The target is a eukaryotic peptide-methionine (R)-S-oxide reductase.

Target sequence: MGSSGSKASDQGGHGSGWQPGVPGQERRFSASGYDITPLTTEERIAAAKPLTDFQRNVTLQAGTERAFTGKTVDGSPHDNKRKGTYVSAVGGLPLFSSEHKYDSGTGWPSFFKPLDPEHVIEVADTSIPFMPRVEVLCARSGAHLGHVFTDGPRPTGRRYCMNAAALRFIPEGEELPPESRPALSQ

Starting minibinder sequence: QNPYKNVNEKEMREQSQLLVARRVSRGWKPMTRKQFMKYLIVDLVVPEKKRELFWKVYLEEVAKQ

Folding the sequences together gives this model.
């Protein structure tokens, strides 16, 4: 990336949501000990390679799945009630716990908070006139996940409304893949 | 990117059937018009010109319960 400081003075425009990392970039770790260094463009492409065209459309092109139809990458339904962890389909960063999942009635998987607020990036979305929304991206991969709203349940009042196709579900008791493990536990 | 941009009546009916079934299974009352319009606008992002037909289709599916 050639313009590392290009967004520093952007007061009246759009904020930078996510930009690909650069080789040799200083590693960044979340408070919970996960590597959240932005993937380079090459790493992002490689991480998305196993996905279907539909899953890549959602995660890389900000597509949206239809309500009530979504499945996580592993094939779990949008209304999955099993205990476990939802990781980013692109790059494997843990994002949500089943403990924070609830039935919003909307037809999309919904969570009242992420596992770690540093694992997601929230970006203003003004695509609907007079109805601004907040887009949610994966901090590691920049993958589009969905939107967050303020009509959620206690304790947070937040509704993280996620495309199932942007997530992979790992059941409780199964070993996390290497990319989904804390960096400090190594 | 918006799967509801060109939603037709058949698709509105399929969507409404899924929504009604979920609400019935939870013991929830049907959505009011205000709740349904918010859902169409905020969650589904349905174009304005399609919202009244979608509401009519939803009411028809509710009535089948």
């Amino acid at each position: 990336m050639g313009s590392s400081g290009s967004k520093a003075s952007d007061q009246g425009g759009h904020g930078s949501g996510w930009q690909p990392g650069v080789p040799g970039q200083e590693r960044r770790f979340s408070a919970s000990g996960y590597d959240i260094t932005p993937l380079t463009t090459e790493e992002r492409i490689a991480a998305a390679k196993p996905l279907t065209d539909f899953q890549r459309n959602v995660t890389l092109q900000a597509g949206t799945e239809r309500a009530f139809t979504g499945k996580t990458v592993d094939g779990s339904p949008h209304d999955n009630k099993r205990k476990g962890t939802y990781v980013s389909a692109v790059g494997g960063l843990p994002l949500f716990s089943s403990e924070h999942k609830y039935d919003s009635g909307t037809g999309w998987p919904s969570f009242f908070k992420p596992l770690d607020p540093e694992h997601v990036i929230e970006v203003a979305d003004t695509s609907i006139p007079f109805m601004p929304r907040v887009e949610v991206l994966c901090a590691r991969s920049g993958a589009h996940l969905g939107h967050v709203f303020t009509d959620g349940p206690r304790p947070t009042g937040r509704r993280y409304c996620m495309n199932a196709a942007a997530l992979r579900f790992i059941p409780e008791g199964e070993e996390l893949p290497p990319e989904s493990r804390p960096a400090l536990s190594q | 990117q918006n799967p509801y941009k060109n939603v037709n009546e058949k698709e509105m009916r399929e969507q409404s059937q899924l929504l009604v079934a979920r609400r019935v299974s939870r013991g929830w009352k049907p959505m009011t018009r205000k709740q349904f319009m918010k859902y169409l606008i905020v969650d589904l992002v349905v174009p304005e010109k399609k919202r009244e037909l979608f509401w009519k289709v939803y009411l028809e599916e509710v009535a089948k319960q």

All structures and changes in binding described here are computed predictions, not measurements.

In round 1, what does V7I/R26K do in the binder's opening loop and first helix?

Prediction: The design is predicted to bind better. Ile7 just reaches the target's Arg66, where Val7 has no steady contact, and Lys26 keeps the salt bridge that Arg26 makes with the target's Asp103. The binder's Gln15 also gains a hydrogen bond to the backbone of target Ala67, while its Gln1 loses a backbone bond to target Thr64. Neither edit can be credited alone, and both carry forward.

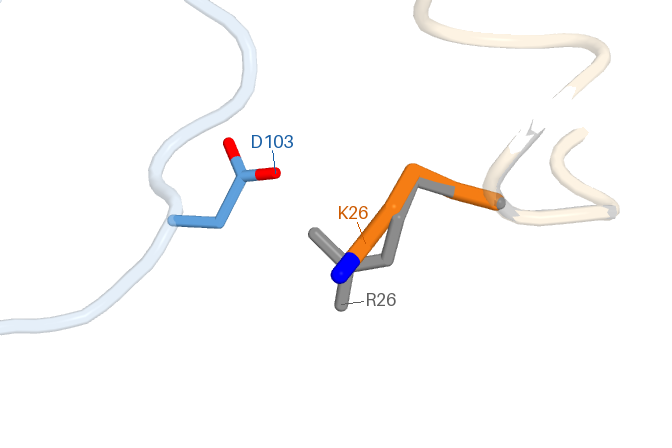
R26K beside target Asp103, with the old side chain in gray, the new one in orange and the target in blue. Only one of the repeated predictions is pictured each time, with dashes for its possible hydrogen bonds; a bond that most other predictions lack is treated as absent in the text.

In round 2, what happens when L18A shortens a side chain in the first helix?

Prediction: Predicted affinity decreases. Both Leu18 and Ala18 touch the target's Phe68, but a methyl group probably covers less of that aromatic ring than leucine does. Leu18 stays.

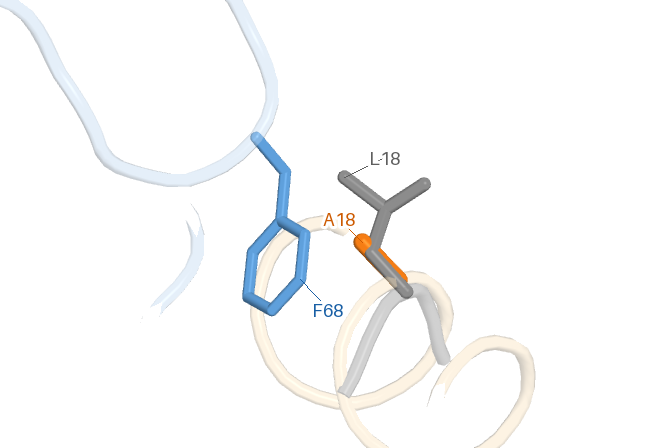
L18A beside target Phe68.

In round 3, how does the larger ring of Y39W fare in the second helix?

Prediction: The edit is expected to help. Like Tyr39, Trp39 lies against the target's Thr106 and hydrogen-bonds to its backbone, but it also reaches the target's Phe68. The indole plausibly adds nonpolar burial while still supplying a hydrogen-bond donor. Among other shifts, the binder's Asp43 gains contact with Thr106, its Val42 leaves target Met131, and its Lys26 nears the like-charged target Lys81. Trp39 joins the running best.

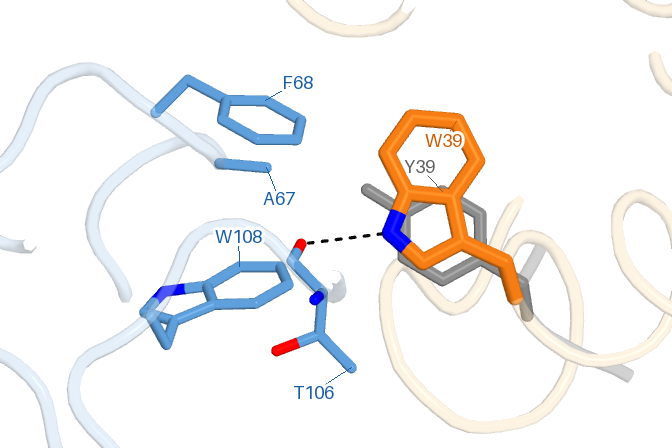
Y39W with target Ala67, Phe68, Thr106 and Trp108.

In round 4, what comes of restoring the loop's original valine with I7V?

Prediction: Predicted affinity is about unchanged. The faint contact between Ile7 and the target's Arg66 disappears, so that contact seems to contribute little in this design. The running best keeps Ile7.

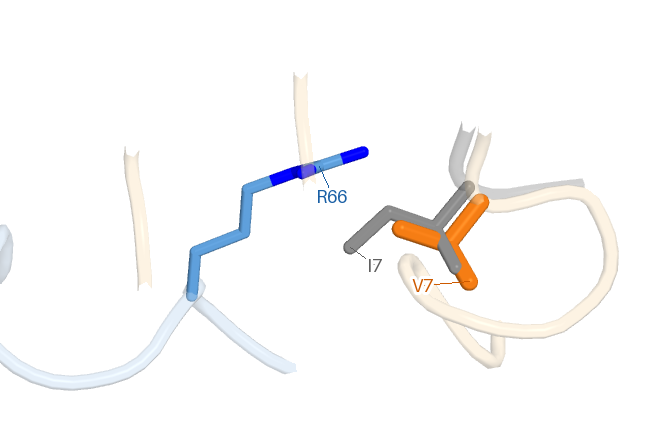
I7V near target Arg66.

In round 5, what if Y4F removes a hydroxyl from the opening loop?

Prediction: The design is predicted to bind worse. Tyr4 rests against the target's Arg66 and hydrogen-bonds to the backbone of Ala67. Phe4 keeps the Arg66 contact and adds one with target Trp108, but it cannot make the hydrogen bond. That loss probably outweighs both the added packing and a new bond from the binder's Gln1 to target Asn57. Tyr4 stays.

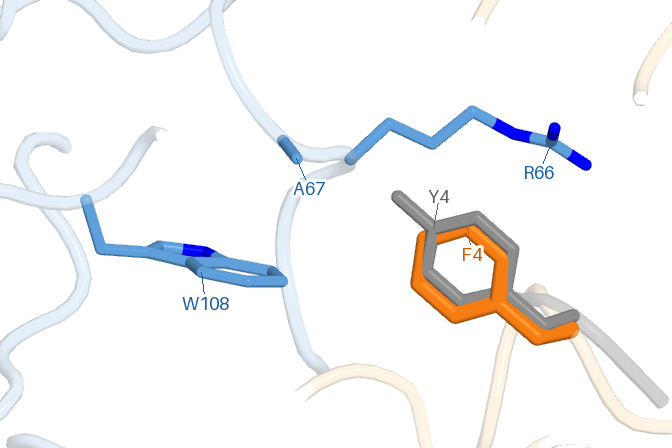
Y4F with target Arg66, Ala67 and Trp108.

In round 6, how does an aromatic ring do in the second helix, with I41F?

Prediction: The edit is predicted to be tolerated, with no clear gain. Ile41 only grazes the target's Met131, whereas Phe41 settles against it, as does the binder's neighboring Val42. Closer contact with this loop methionine apparently adds little, and Ile41 is retained.

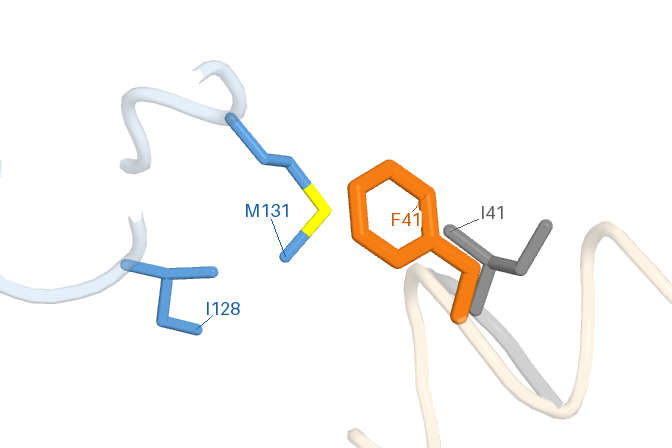
I41F with target Ile128 and Met131.

In round 7, what follows from Q1R/L19F, at the binder's N-terminus and in its first helix?

Prediction: The pair is predicted to be very damaging. Gln1 hydrogen-bonds to the backbone of the target's Gln61 and Gly63, while Arg1 merely skims that region. Phe19 meets the target's Phe68, as Leu19 does, though its rigid ring may fit less comfortably. Either edit could be responsible, and both are dropped.

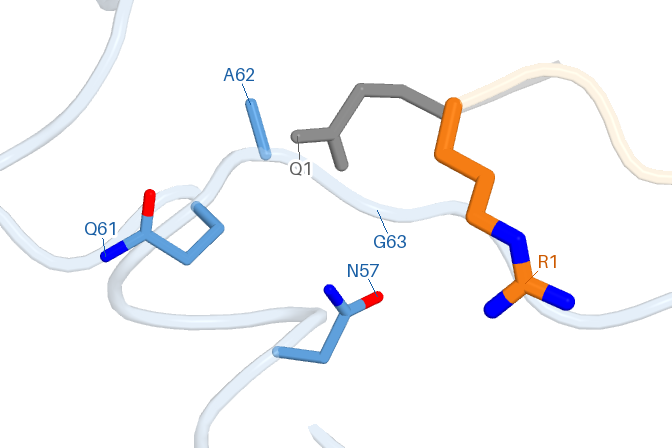
Q1R with target Asn57, Gln61, Ala62 and Gly63.

In round 8, what is the effect of L18I/D43E, a conservative edit in each helix?

Prediction: This design is far inferior to the running best by the score. Ile18 still contacts the target's Phe68. Glu43 keeps the salt bridge that Asp43 makes with target Arg159, but lies against target Trp108 and Phe149 instead of Thr106. The longer acid may sit awkwardly among those rings, or isoleucine's branching may suit the helix less well. The contacts do not settle the cause, and neither edit is kept.

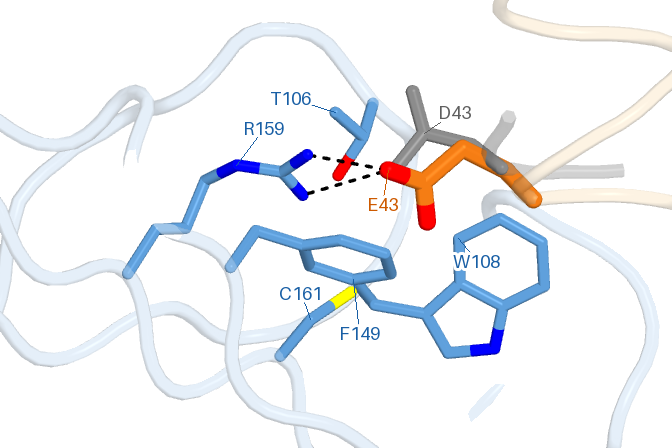
D43E with target Thr106, Trp108, Phe149, Arg159 and Cys161.

In round 9, what does L19W do in the first helix?

Prediction: Predicted affinity decreases sharply. Leu19 sits against the target's Phe68, but with Trp19 the complex cannot be modelled reliably, so there are no new contacts to interpret. Too little room for a large ring would fit both this result and the one involving Phe19. Leu19 stays.

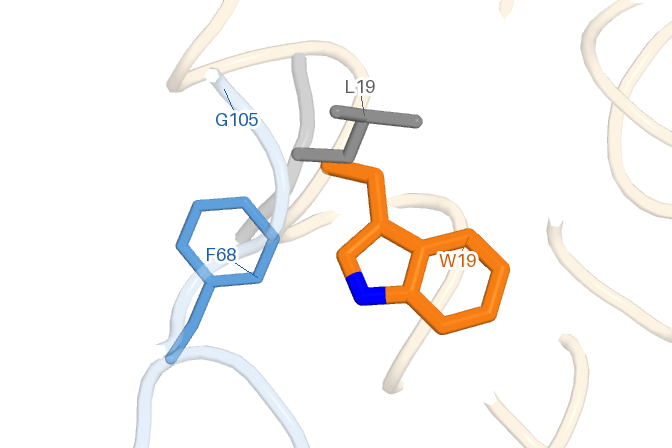
L19W with target Phe68 and Gly105.

In round 10, how does a flexible side chain fare in the second helix, with I41M?

Prediction: The design is predicted to bind about as well as the running best. Met41, like Ile41, only brushes the target's Met131. Three differently shaped hydrophobic residues now perform alike here, suggesting a permissive edge of the interface. Ile41 remains.

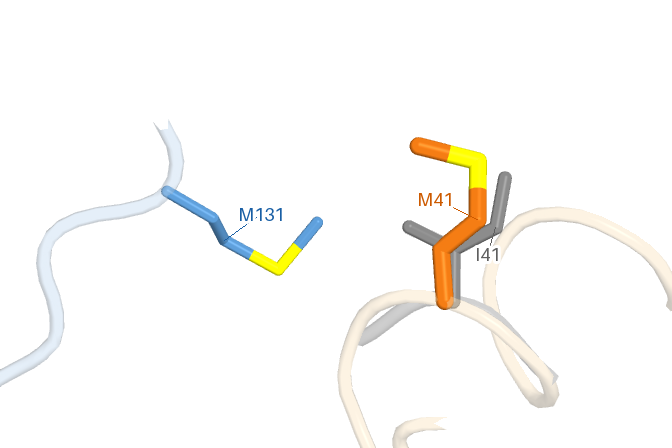
I41M near target Met131.

In round 11, what happens when Y4W puts an indole in the opening loop?

Prediction: The edit is expected to hurt badly. Trp4 still lies against the target's Arg66, but Tyr4's hydrogen bond to the Ala67 backbone is gone. Phe4 loses the same bond, which suggests that the position of the tyrosine hydroxyl matters, and tryptophan's bulk may add to the cost. Tyr4 is kept.

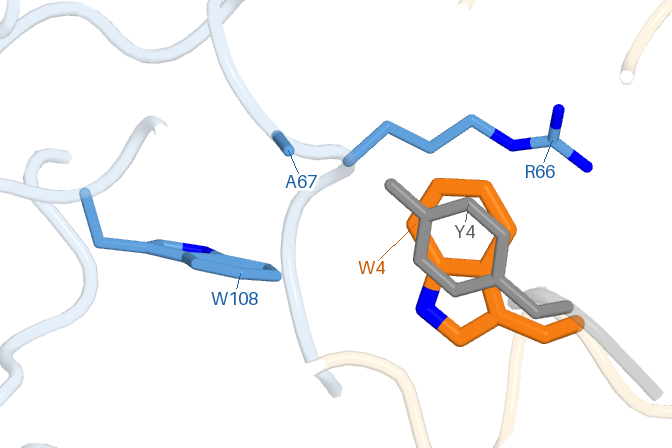
Y4W with target Arg66, Ala67 and Trp108.

In round 12, what if K38I/D43I replaces two charges in the second helix with hydrophobic side chains?

Prediction: The design is predicted to bind far worse. In the running best, Lys38 forms a salt bridge with the target's Asp151, and Asp43 forms one with the target's Arg159. Isoleucine can make neither, and the edited binder has no dependable modelled placement. Lost charge pairing is a likely cause, though the share of each edit is unknown. Both are discarded.

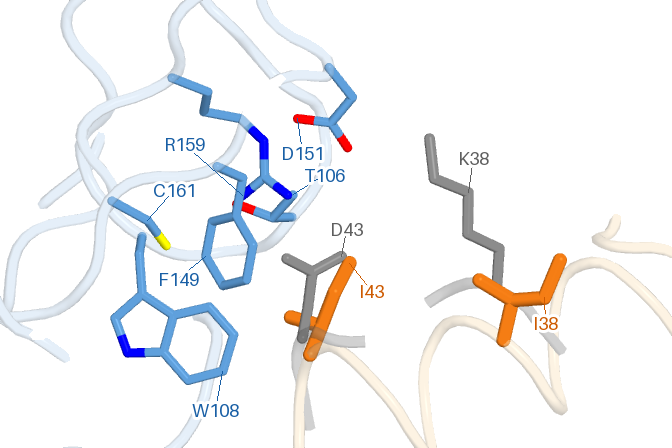
K38I/D43I with target Thr106, Trp108, Phe149, Asp151, Arg159 and Cys161.

In round 13, how does a small polar residue do at the end of the second helix, with L44S?

Prediction: Predicted affinity holds roughly steady. Leu44 leans on the target's Trp108, which Ser44 scarcely reaches. Elsewhere, the binder's Ile7, Trp28 and Val42 gain contact with target Arg66, Ser104 and Met131, respectively, while its Lys26 loses the salt bridge to Asp103. These shifts may offset one another, or the leucine may simply matter little. Leu44 stays in the running best.

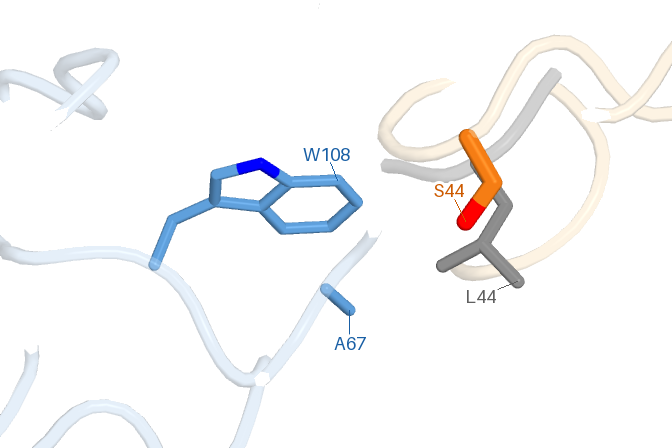
L44S with target Ala67 and Trp108.

In round 14, what comes of trimming the N-terminal side chain with Q1A?

Prediction: The edit is predicted to be tolerated, leaving binding about the same. Ala1 gives up Gln1's hydrogen bonds to the target's Gln61 and Gly63 and keeps only light contact nearby. Bonds at a mobile chain end may be worth little. This makes Phe19 the likelier problem in round 7, although arginine could carry a cost of its own. Gln1 is retained.

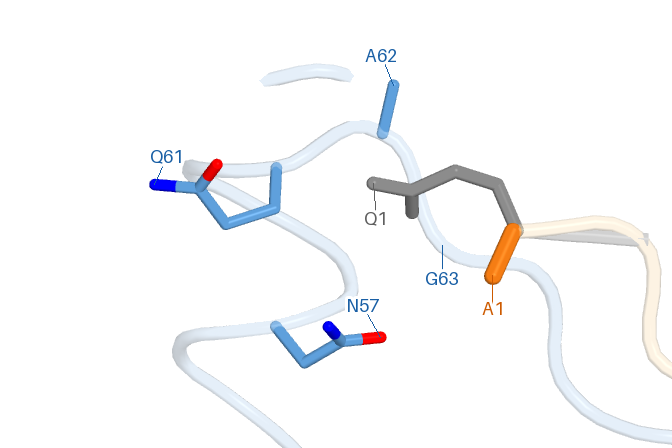
Q1A with target Asn57, Gln61, Ala62 and Gly63.

In round 15, what does returning to arginine with K26R do in the first helix?

Prediction: The design is about level with the running best by the score. Arg26 forms a salt bridge with the target's Asp103, as Lys26 does, and avoids the close approach to target Lys81. Either positive residue seems to serve, and Lys26 stays. Since undoing either round 1 edit alone changes little in these later designs, that early gain remains unassigned.

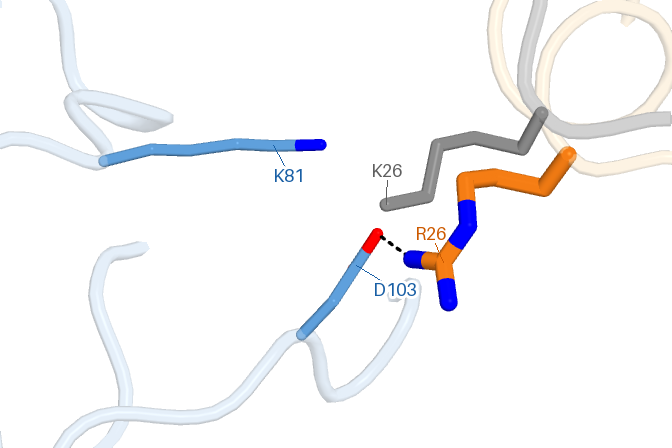
K26R with target Lys81 and Asp103.

In round 16, what is the effect of R22H in the first helix?

Prediction: Predicted affinity increases. Arg22 contacts the target's Phe68 and forms salt bridges with its Asp79 and Asp103. His22 gives up those bridges, but stays against Phe68 and hydrogen-bonds to Asp103. A compact ring may be cheaper to fix in place and shield from water than a long, charged side chain, though the contacts alone do not explain the gain. His22 is carried forward.

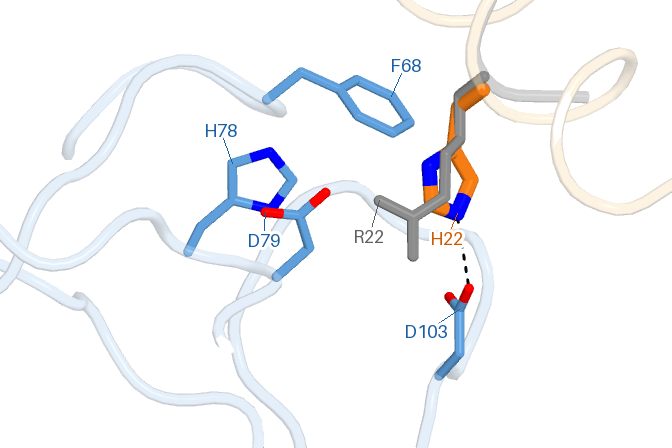
R22H with target Phe68, His78, Asp79 and Asp103.

The best design overall carries V7I/R22H/R26K/Y39W. It is predicted to bind far better than the starting design, and its interface is modelled with confidence.

Final sequence: QNPYKNINEKEMREQSQLLVAHRVSKGWKPMTRKQFMKWLIVDLVVPEKKRELFWKVYLEEVAKQ

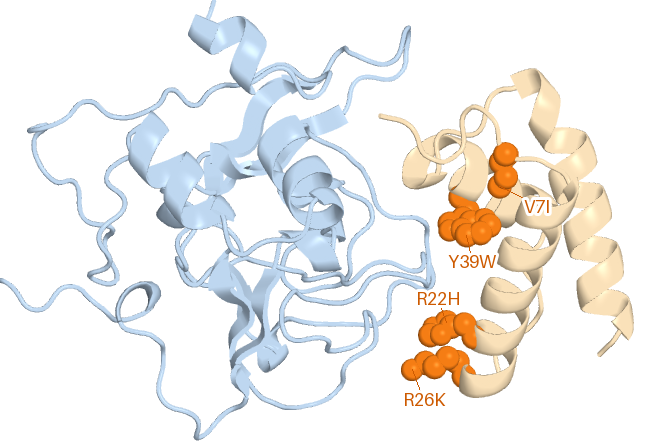
The final complex, with the target in pale blue, the binder in pale orange and the side chains that differ from the start as orange spheres.

The predictions favor a binder that surrounds the target's Phe68 with well-fitted side chains: leucines at binder positions 18 and 19, histidine at 22 and tryptophan at 39. The last two combine ring contact with a hydrogen bond, to target Asp103 and the Thr106 backbone respectively. At binder position 4 they favor tyrosine, which lies against target Arg66 and bonds to the Ala67 backbone.

Around this core, the favored design pairs its charges with the target's: Lys38 with Asp151, Asp43 with Arg159, and lysine or arginine at 26 with Asp103. The evidence for binder positions 38 and 43 comes only from combined edits. Positions 1, 7, 41 and 44 each accept the single edits tried with little predicted change.

The predictions argue against shrinking Leu18 to alanine, putting a large ring at 19, exchanging Tyr4 for another aromatic, or removing the charges at 38 and 43 together. They also caution against the pair L18I/D43E, conservative as it looks.